A nanobody against the Pam3 baseplate plug protein: mutations at the interface

Target, the cyanophage baseplate Pam3 plug gp18 domain-containing protein (possibly one domain of it): MTTKTLSLPSSYSYFTFQSSLGSNAYTFSFRWLTRFSYYVVSLYDSSGTPVFQGRGLHPGMDLLSGLQLGLGRLYLVGEPATVANLGMTNVLTWEY
Binder, the starting nanobody of 112 residues: EVQLVESGGGLVQAGGSLRLSCVASGITISDKAMAWYRQPPGNERDWVATIVGSITLYADSVKGRFTVSRDNAKNTLYLQMNSLEPEDTATYYCWDYPYDIWGQGTLVTVSS

Binder residues are numbered straight along the chain shown, not by an antibody scheme. The structures and the binding outcomes below are all computed, and however plausible they look, none has been measured.

The site on the target mixes strands and loops. Tyr75 and Val77 offer aromatic and nonpolar surface on one strand, which also carries the positive Arg73. Thr5, Asn90 and the negative Glu95 lie on other strands. Met1, Gly60, Gly78, Glu79 and Thr89 are in loops. Glycine has no side chain to offer, so a binder meets mostly backbone there.

In the starting model, the binder's first loop (CDR1) places Lys32 against the target's Met1 and Ala33 against Val77, while the backbone of Asp31 hydrogen-bonds to Thr3. From CDR2, Thr50 and Val52 meet Val77, Ile55 meets Thr5, and Leu57 meets Thr89 and Asn90. Framework residue Trp47 covers Gly78, Glu79 and Thr89. From CDR3, Tyr97 rests on Gly60 and Tyr75. This starting nanobody is the first incumbent, the design that each new one is compared with.

The first design has proline in place of Ala33, in CDR1. Alanine's small side chain touches only the target's Val77. Should the proline variant be considered a downgrade from the incumbent?

Result: No, it is predicted to be an upgrade, and it becomes the incumbent. Pro33 now touches Tyr75 as well as Val77, and Thr50 gains Gly78, while Tyr97 gives up Tyr75. A likely reason is that proline brings more nonpolar surface than alanine to a nonpolar part of the target.

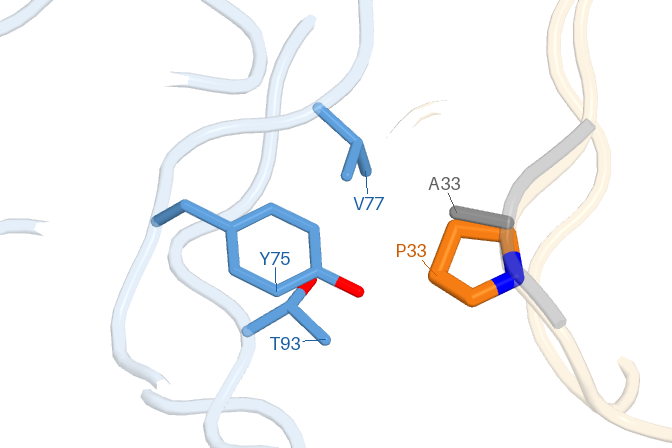
Close-up of proline in place of Ala33 with the target's Tyr75, Val77 and Thr93; the old side chain is gray, the new one orange and the target residues blue. Each close-up shows one of several predicted models, with close polar atoms joined by dashes; some don't hold up in repeat predictions, and the text doesn't count them.

The next design has arginine in place of Pro98, in CDR3. The proline's backbone hydrogen-bonds to the target's Arg73. Assuming this variant were built, would it beat the incumbent at binding the target?

Result: Probably not; it is predicted to fall short, and the incumbent stays. The backbone hydrogen bond to Arg73 survives, Arg98 lies against Glu95, and Lys32 gains a hydrogen bond to the backbone of Met1. These contacts are all kept or gained, so they do not explain the drop.

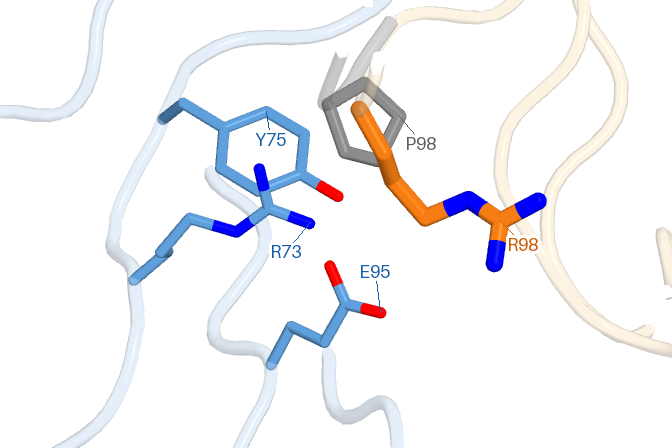
Close-up of arginine in place of Pro98, with the target's Arg73, Tyr75 and Glu95.

Two mutations come together here: asparagine in place of Pro33, and aspartate in place of Tyr99 in CDR3. Pro33 touches the target's Tyr75 and Val77; Tyr99 only grazes Arg73. Does the pair disrupt the binder's association with the target?

Result: Yes, association is predicted to be badly disrupted, and the incumbent stays. Asn33 hydrogen-bonds to Tyr75 and Asp99 forms a salt bridge with Arg73, yet Ile55 loses Thr5 and Leu57 loses Thr89. The new polar contacts may not repay the lost nonpolar ones, though the two mutations cannot be judged apart.

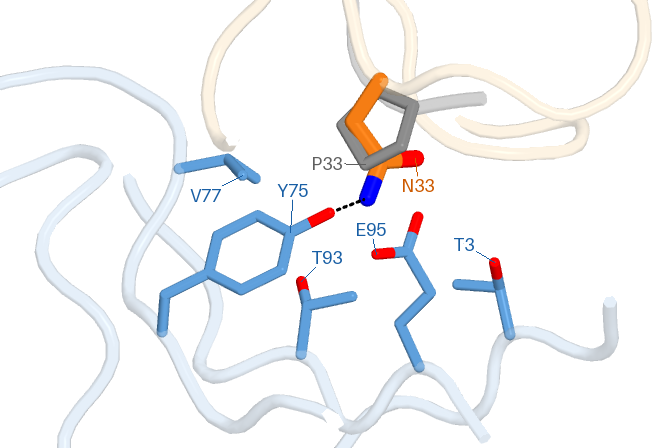
Close-up of asparagine in place of Pro33, with the target's Thr3, Tyr75, Val77, Thr93 and Glu95.

Now a single mutation, phenylalanine in place of Tyr97, in CDR3. The tyrosine lies against the target's Pro59 and Val77, and its side chain hydrogen-bonds to the backbone of Gly78. Should the phenylalanine variant be considered a downgrade from the incumbent?

Result: Yes, a large downgrade by prediction, and the incumbent stays. The model finds no reliable placement for the variant, so there are no new contacts to read. Phenylalanine keeps the ring but lacks the hydroxyl group, so the lost hydrogen bond to Gly78 is a likely reason.

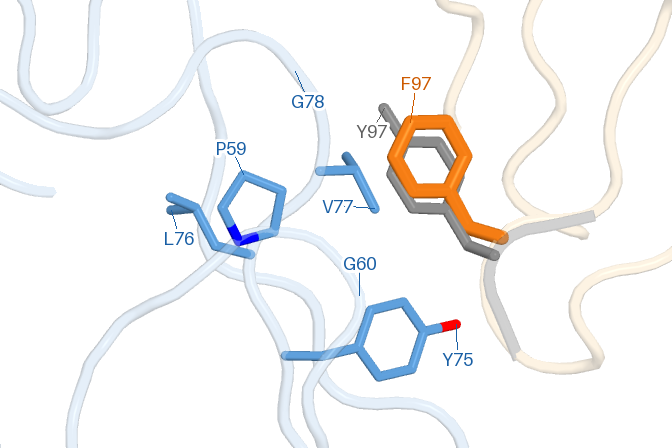
Close-up of phenylalanine in place of Tyr97, with the target's Pro59, Gly60, Tyr75, Leu76, Val77 and Gly78.

This design pairs aspartate in place of Lys32, in CDR1, with leucine in place of Thr50, in CDR2. Lys32 makes only slight contact with the target's Glu95, while Thr50 touches Val77 and Gly78. If this variant were built, would it outdo the incumbent at binding the target?

Result: Probably not; it is predicted to fall far short, and the incumbent stays. Neither new side chain can be placed with confidence. Aspartate puts a negative charge where a positive one sat near Glu95, which may hurt, but the share of each mutation is unknown.

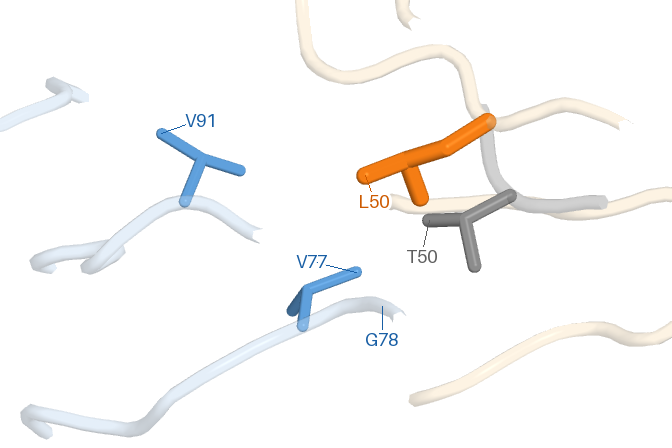
Close-up of leucine in place of Thr50, with the target's Val77, Gly78 and Val91.

Next come valine in place of Ile55, in CDR2, and phenylalanine in place of Tyr99, in CDR3. Ile55 touches the target's Thr5, and Tyr99 has a slight contact with Arg73. Do these mutations disrupt the binder's association with the target?

Result: Yes, association is predicted to be weaker, and the incumbent stays. Neither new residue holds a lasting contact with the target. Valine is shorter than isoleucine, which may be why Thr5 is lost, but the two mutations are not separated.

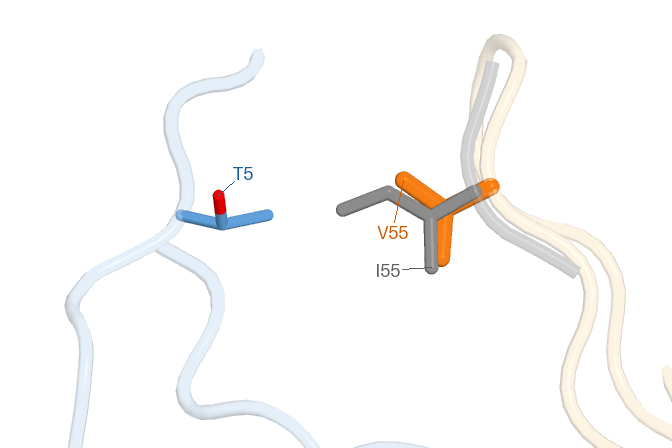
Close-up of valine in place of Ile55, with the target's Thr5.

Here valine stands in place of Leu57, in CDR2, and threonine in place of Pro98. Leu57 covers the target's Thr89 and Asn90; the backbone of Pro98 hydrogen-bonds to Arg73. Is this variant a downgrade from the incumbent?

Result: Yes, a large downgrade is predicted, and the incumbent stays. The model cannot settle either new residue against the target. Valine's shorter side chain may cover less of the surface at Thr89 and Asn90, but the threonine could equally be to blame.

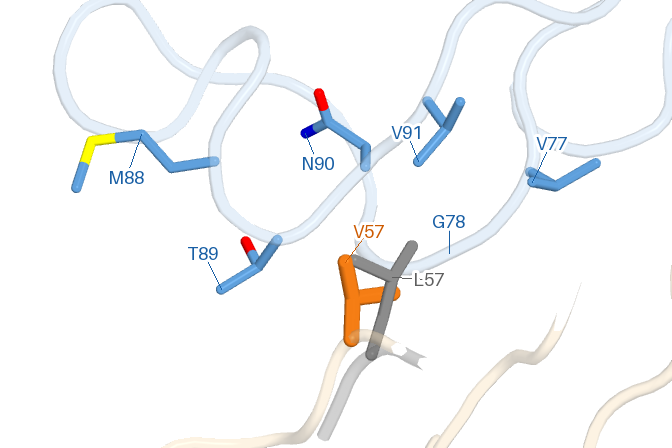
Close-up of valine in place of Leu57, with the target's Val77, Gly78, Met88, Thr89, Asn90 and Val91.

The next pair is leucine in place of Val52, in CDR2, and arginine in place of Asp100, in CDR3. Val52 touches the target's Val77, whereas Asp100 has no lasting contact. Assuming the variant were built, would it beat the incumbent at binding the target?

Result: Most likely, yes; it is predicted to bind better and becomes the incumbent. Leu52 keeps Val77. The side chain of Arg100 hydrogen-bonds to the backbone of Pro59 and lies against Gly60 and Met61, and Trp47 adds Pro80. In exchange, Thr50 loses Val77, Ile55 loses its firm hold on Thr5, and Leu57 loses Asn90. Arginine's longer reach probably helps, though leucine may contribute too.

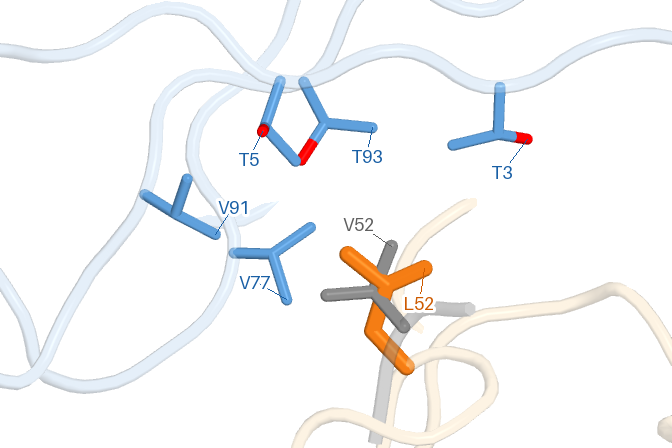
Close-up of leucine in place of Val52, with the target's Thr3, Thr5, Val77, Val91 and Thr93.

This design has isoleucine in place of Leu57 and tryptophan in place of Tyr97. Leu57 touches the target's Thr89. Tyr97 now lies on Pro59, Gly60 and Val77, still with its side-chain hydrogen bond to the backbone of Gly78. Does the pair disrupt the binder's association with the target?

Result: Yes, a severe disruption is predicted, and the incumbent stays. Neither replacement finds a dependable position. Tryptophan is aromatic but bulkier and has no hydroxyl, so it may fit poorly where tyrosine sat; the isoleucine may also share the blame.

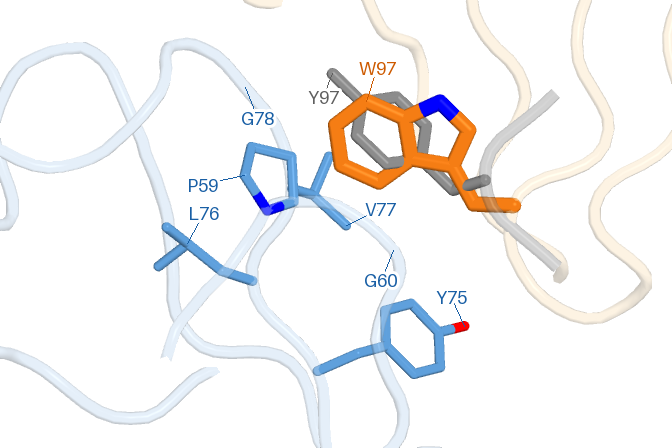
Close-up of tryptophan in place of Tyr97, with the target's Pro59, Gly60, Tyr75, Leu76, Val77 and Gly78.

Now asparagine replaces Asp31, in CDR1, and tyrosine replaces Trp95, in CDR3. Both old residues sit at the edge of the contact, Asp31 brushing the target's Met1 and Trp95 brushing Pro59. Should this variant be considered a downgrade from the incumbent?

Result: Yes, a downgrade by prediction, and the incumbent stays. Asn31 has no lasting contact, and Tyr95 only skims Pro59 and Gly60. Thr50 gains Val77 and Leu57 gains Asn90, but Leu52 loses Val77 and Arg100 loses its hydrogen bond to the backbone of Pro59. Those losses may account for the result; which mutation causes them is unclear.

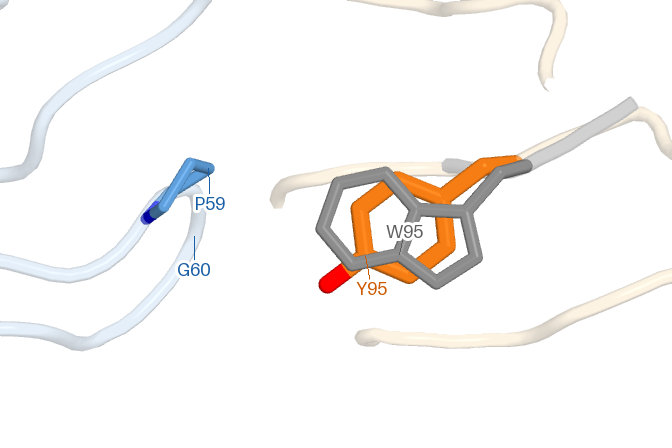
Close-up of tyrosine in place of Trp95, with the target's Pro59 and Gly60.

Aspartate in place of Tyr58, in CDR2, is joined here by arginine in place of Tyr97. Tyr58 makes light contact with the target's Thr89; Tyr97 holds Pro59, Gly60, Val77 and the backbone of Gly78. Would this variant, if built, bind the target better than the incumbent?

Result: Probably not; the prediction is that it falls far short, and the incumbent stays. No trustworthy placement emerges for either residue. Arginine is charged and not aromatic, a likely poor match for the nonpolar surface of Pro59 and Val77, though Asp58 may add to the harm.

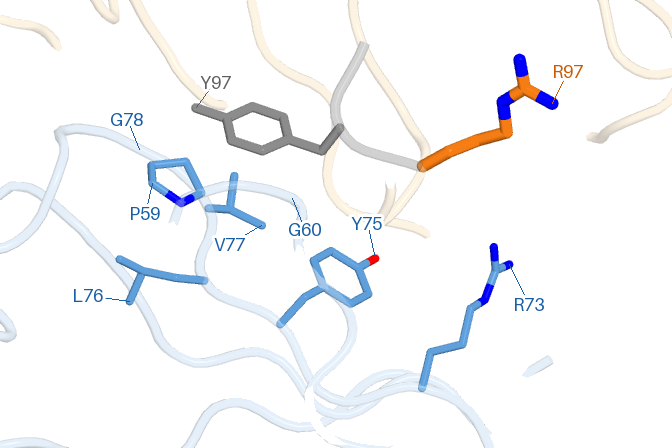
Close-up of arginine in place of Tyr97, with the target's Pro59, Gly60, Arg73, Tyr75, Leu76, Val77 and Gly78.

The same arginine in place of Tyr97 returns with a different partner, threonine in place of Ile55. The tyrosine's contacts are as before, and Ile55 has only a light touch on the target's Thr5. Is the binder's association with the target disrupted?

Result: Yes, strongly, by prediction, and the incumbent stays. Again the model is unsure where the new residues go. Arg97 has now failed beside two different partners, which makes it a likely cause without proving it.

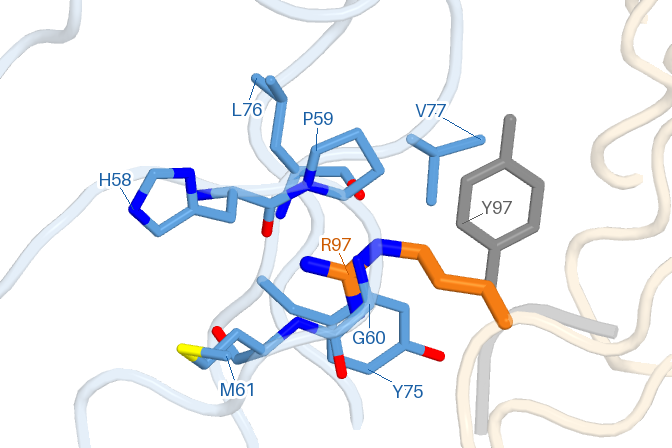
Arginine in place of Tyr97, laid onto the earlier design's pose, with the target's His58, Pro59, Gly60, Met61, Tyr75, Leu76 and Val77.

This design has valine in place of Pro33 and threonine in place of Tyr58. Pro33 touches the target's Tyr75 and Val77, and Tyr58 lightly meets Thr89. Should we count the variant as a downgrade from the incumbent?

Result: Yes, a large predicted downgrade, and the incumbent stays. Neither residue can be positioned reliably. Valine is nonpolar like proline, so nonpolar character alone may not be enough at position 33, but the loss of Tyr58's aromatic ring could also matter.

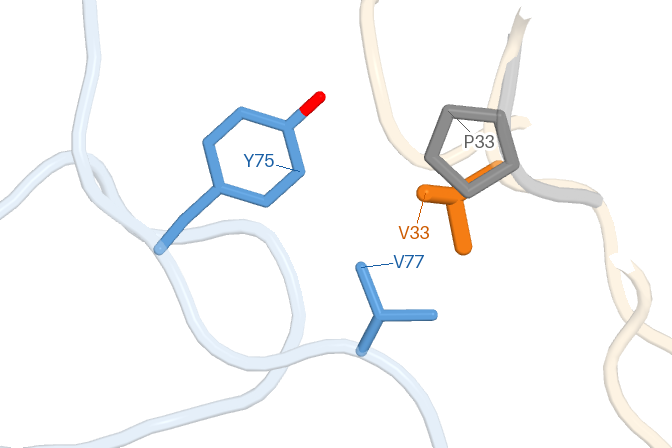
Valine in place of Pro33, laid onto the earlier design's pose, with the target's Tyr75 and Val77.

Leucine in place of Pro33 now comes with threonine in place of Ile55. The proline still meets the target's Tyr75 and Val77, and the isoleucine still lightly meets Thr5. Were this variant built, would it bind the target better than the incumbent?

Result: Probably not; it is predicted to do far worse, and the incumbent stays. The model gives no clear position for either replacement, so the contacts cannot explain the result or divide the blame.

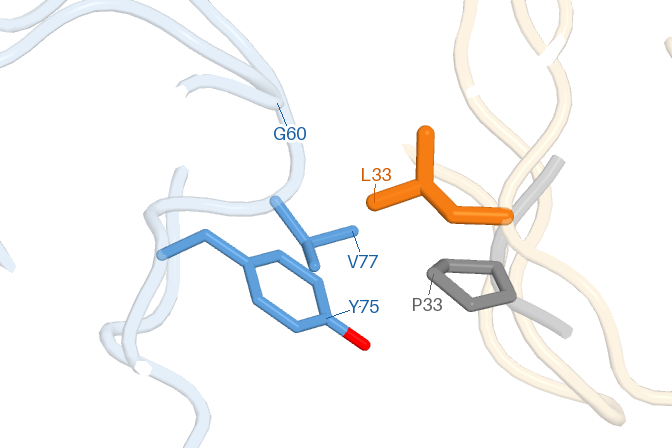
Close-up of leucine in place of Pro33, with the target's Gly60, Tyr75 and Val77.

Here glycine takes the place of Pro33 and tryptophan the place of Pro98. Pro33 has its contacts with the target's Tyr75 and Val77, while Pro98 has only a faint one with Arg73 and Tyr75. Does this pair disrupt the binder's association with the target?

Result: Yes, association is predicted to suffer, and the incumbent stays. Trp98 covers Met1, Arg73 and Glu95, and its backbone hydrogen-bonds to Arg73. Gly33, however, has no lasting contact, Trp47 loses Pro80, and Leu52 trades Val77 for Thr3 and Thr93, even as Thr50 gains Val77. Glycine has no side chain to replace proline's contacts, which may outweigh what tryptophan adds.

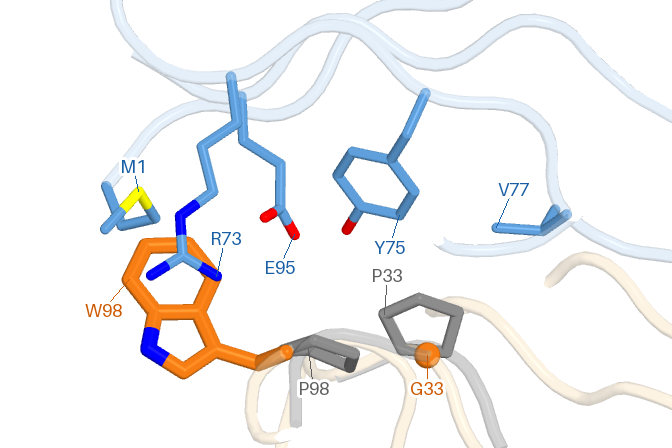
Close-up of tryptophan in place of Pro98 and glycine in place of Pro33, with the target's Met1, Arg73, Tyr75, Val77 and Glu95.

Asparagine in place of Leu57 is combined with threonine in place of Tyr97. Leu57 covers the target's Thr89, and Tyr97 keeps its hold on Pro59, Gly60, Val77 and the backbone of Gly78. Is the variant a step down from the incumbent?

Result: Yes, a large step down by prediction, and the incumbent stays. Neither new residue has a position the model trusts. Threonine has a hydroxyl but is much smaller and has no ring, so it probably cannot replace tyrosine's contacts; polar Asn57 may add to the loss.

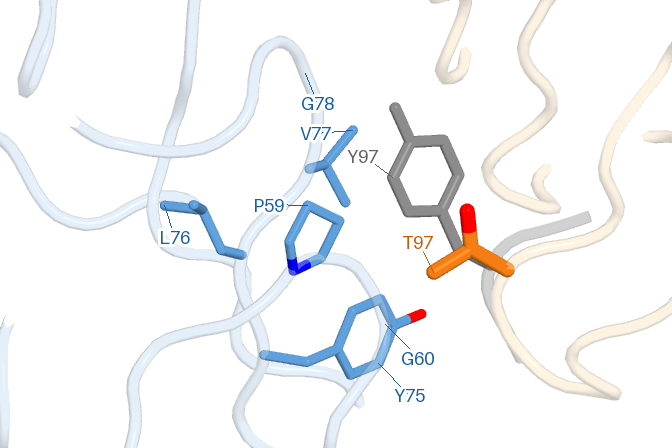
Threonine in place of Tyr97, laid onto the earlier design's pose, with the target's Pro59, Gly60, Tyr75, Leu76, Val77 and Gly78.

Valine in place of Ile55 appears again, this time with methionine in place of Trp95. Both old residues make only light contact, Ile55 with the target's Thr5 and Trp95 with Pro59. Assuming this variant were built, would it beat the incumbent?

Result: Probably not; it is predicted to fall well short, and the incumbent stays. Both light contacts vanish, and Leu52 loses Val77 while Thr50 gains it. These shifts look small beside so large a predicted drop, so the contacts explain it only in part.

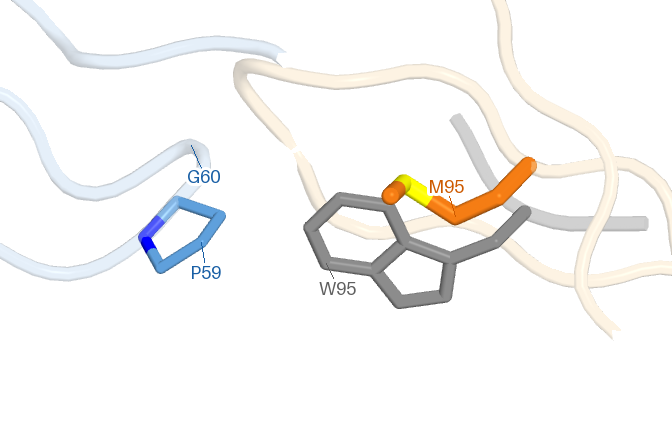
Close-up of methionine in place of Trp95, with the target's Pro59 and Gly60.

The last design has methionine in place of Leu57 and arginine in place of Pro98. Leu57 touches the target's Thr89, and Pro98 only skims Arg73 and Tyr75. Does the pair disrupt the binder's association with the target?

Result: No, association is predicted to improve, and this design becomes the incumbent. Met57 reaches Val77 and Gly78 as well as Thr89. Arg98 forms a salt bridge with Glu95, although it also sits close to the like-charged Arg73. Methionine's long nonpolar side chain and the new charge pairing both plausibly help, but their shares are not separated.

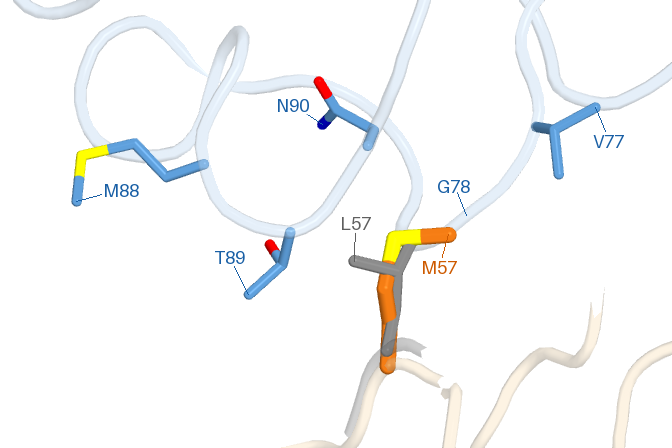
Close-up of methionine in place of Leu57, with the target's Val77, Gly78, Met88, Thr89 and Asn90.

That design is the overall best. It carries Pro33, Leu52, Met57, Arg98 and Arg100, and is predicted to bind far better than the starting nanobody: EVQLVESGGGLVQAGGSLRLSCVASGITISDKPMAWYRQPPGNERDWVATILGSITMYADSVKGRFTVSRDNAKNTLYLQMNSLEPEDTATYYCWDYRYRIWGQGTLVTVSS

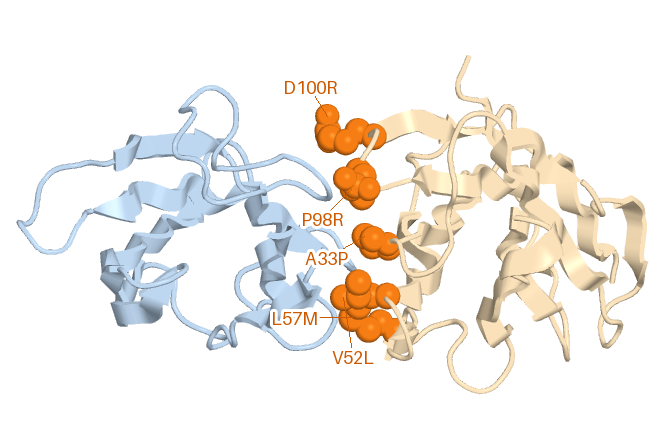
The whole final complex, with the target in pale blue, the binder in pale orange and the side chains that differ from the start as orange spheres.

What does this target want from a binder? Above all, the predictions favor tyrosine at position 97, where an aromatic ring meets Pro59, Gly60 and Val77 and a hydroxyl accompanies the hydrogen bond to Gly78's backbone. Phenylalanine alone is predicted to cost a great deal, and tryptophan, arginine and threonine all do badly, though always with a partner mutation.

At position 33 they favor proline against Tyr75 and Val77. It beats alanine on its own, while asparagine, valine, leucine and glycine all appear in weaker pairs. At position 57 they favor a long nonpolar side chain over Thr89, Val77 and Gly78. Methionine appears in the best design; valine, isoleucine and asparagine appear in poor ones, again never alone. Leucine at position 52 suits Val77, but it arrives together with Arg100.

The charged rim calls for more caution. Arginine at position 100 reaches the loop at Pro59, Gly60 and Met61, and the predictions favor it over aspartate there, at least alongside Leu52. Arginine at position 98 can pair with Glu95, but it has Arg73 nearby. Alone in an earlier incumbent it is predicted to hurt; with Met57, in a later one, it belongs to an improvement. Its value may therefore depend on its surroundings.

Finally, the predictions favor leaving the lighter contacts alone. Every design that changes Lys32, Thr50, Ile55, Tyr58, Trp95 or Tyr99 is predicted to be worse, although each of those mutations comes with another, so no single one is proven harmful. The pattern to avoid is giving up nonpolar or aromatic cover over Val77 and its neighbors for a new polar contact elsewhere.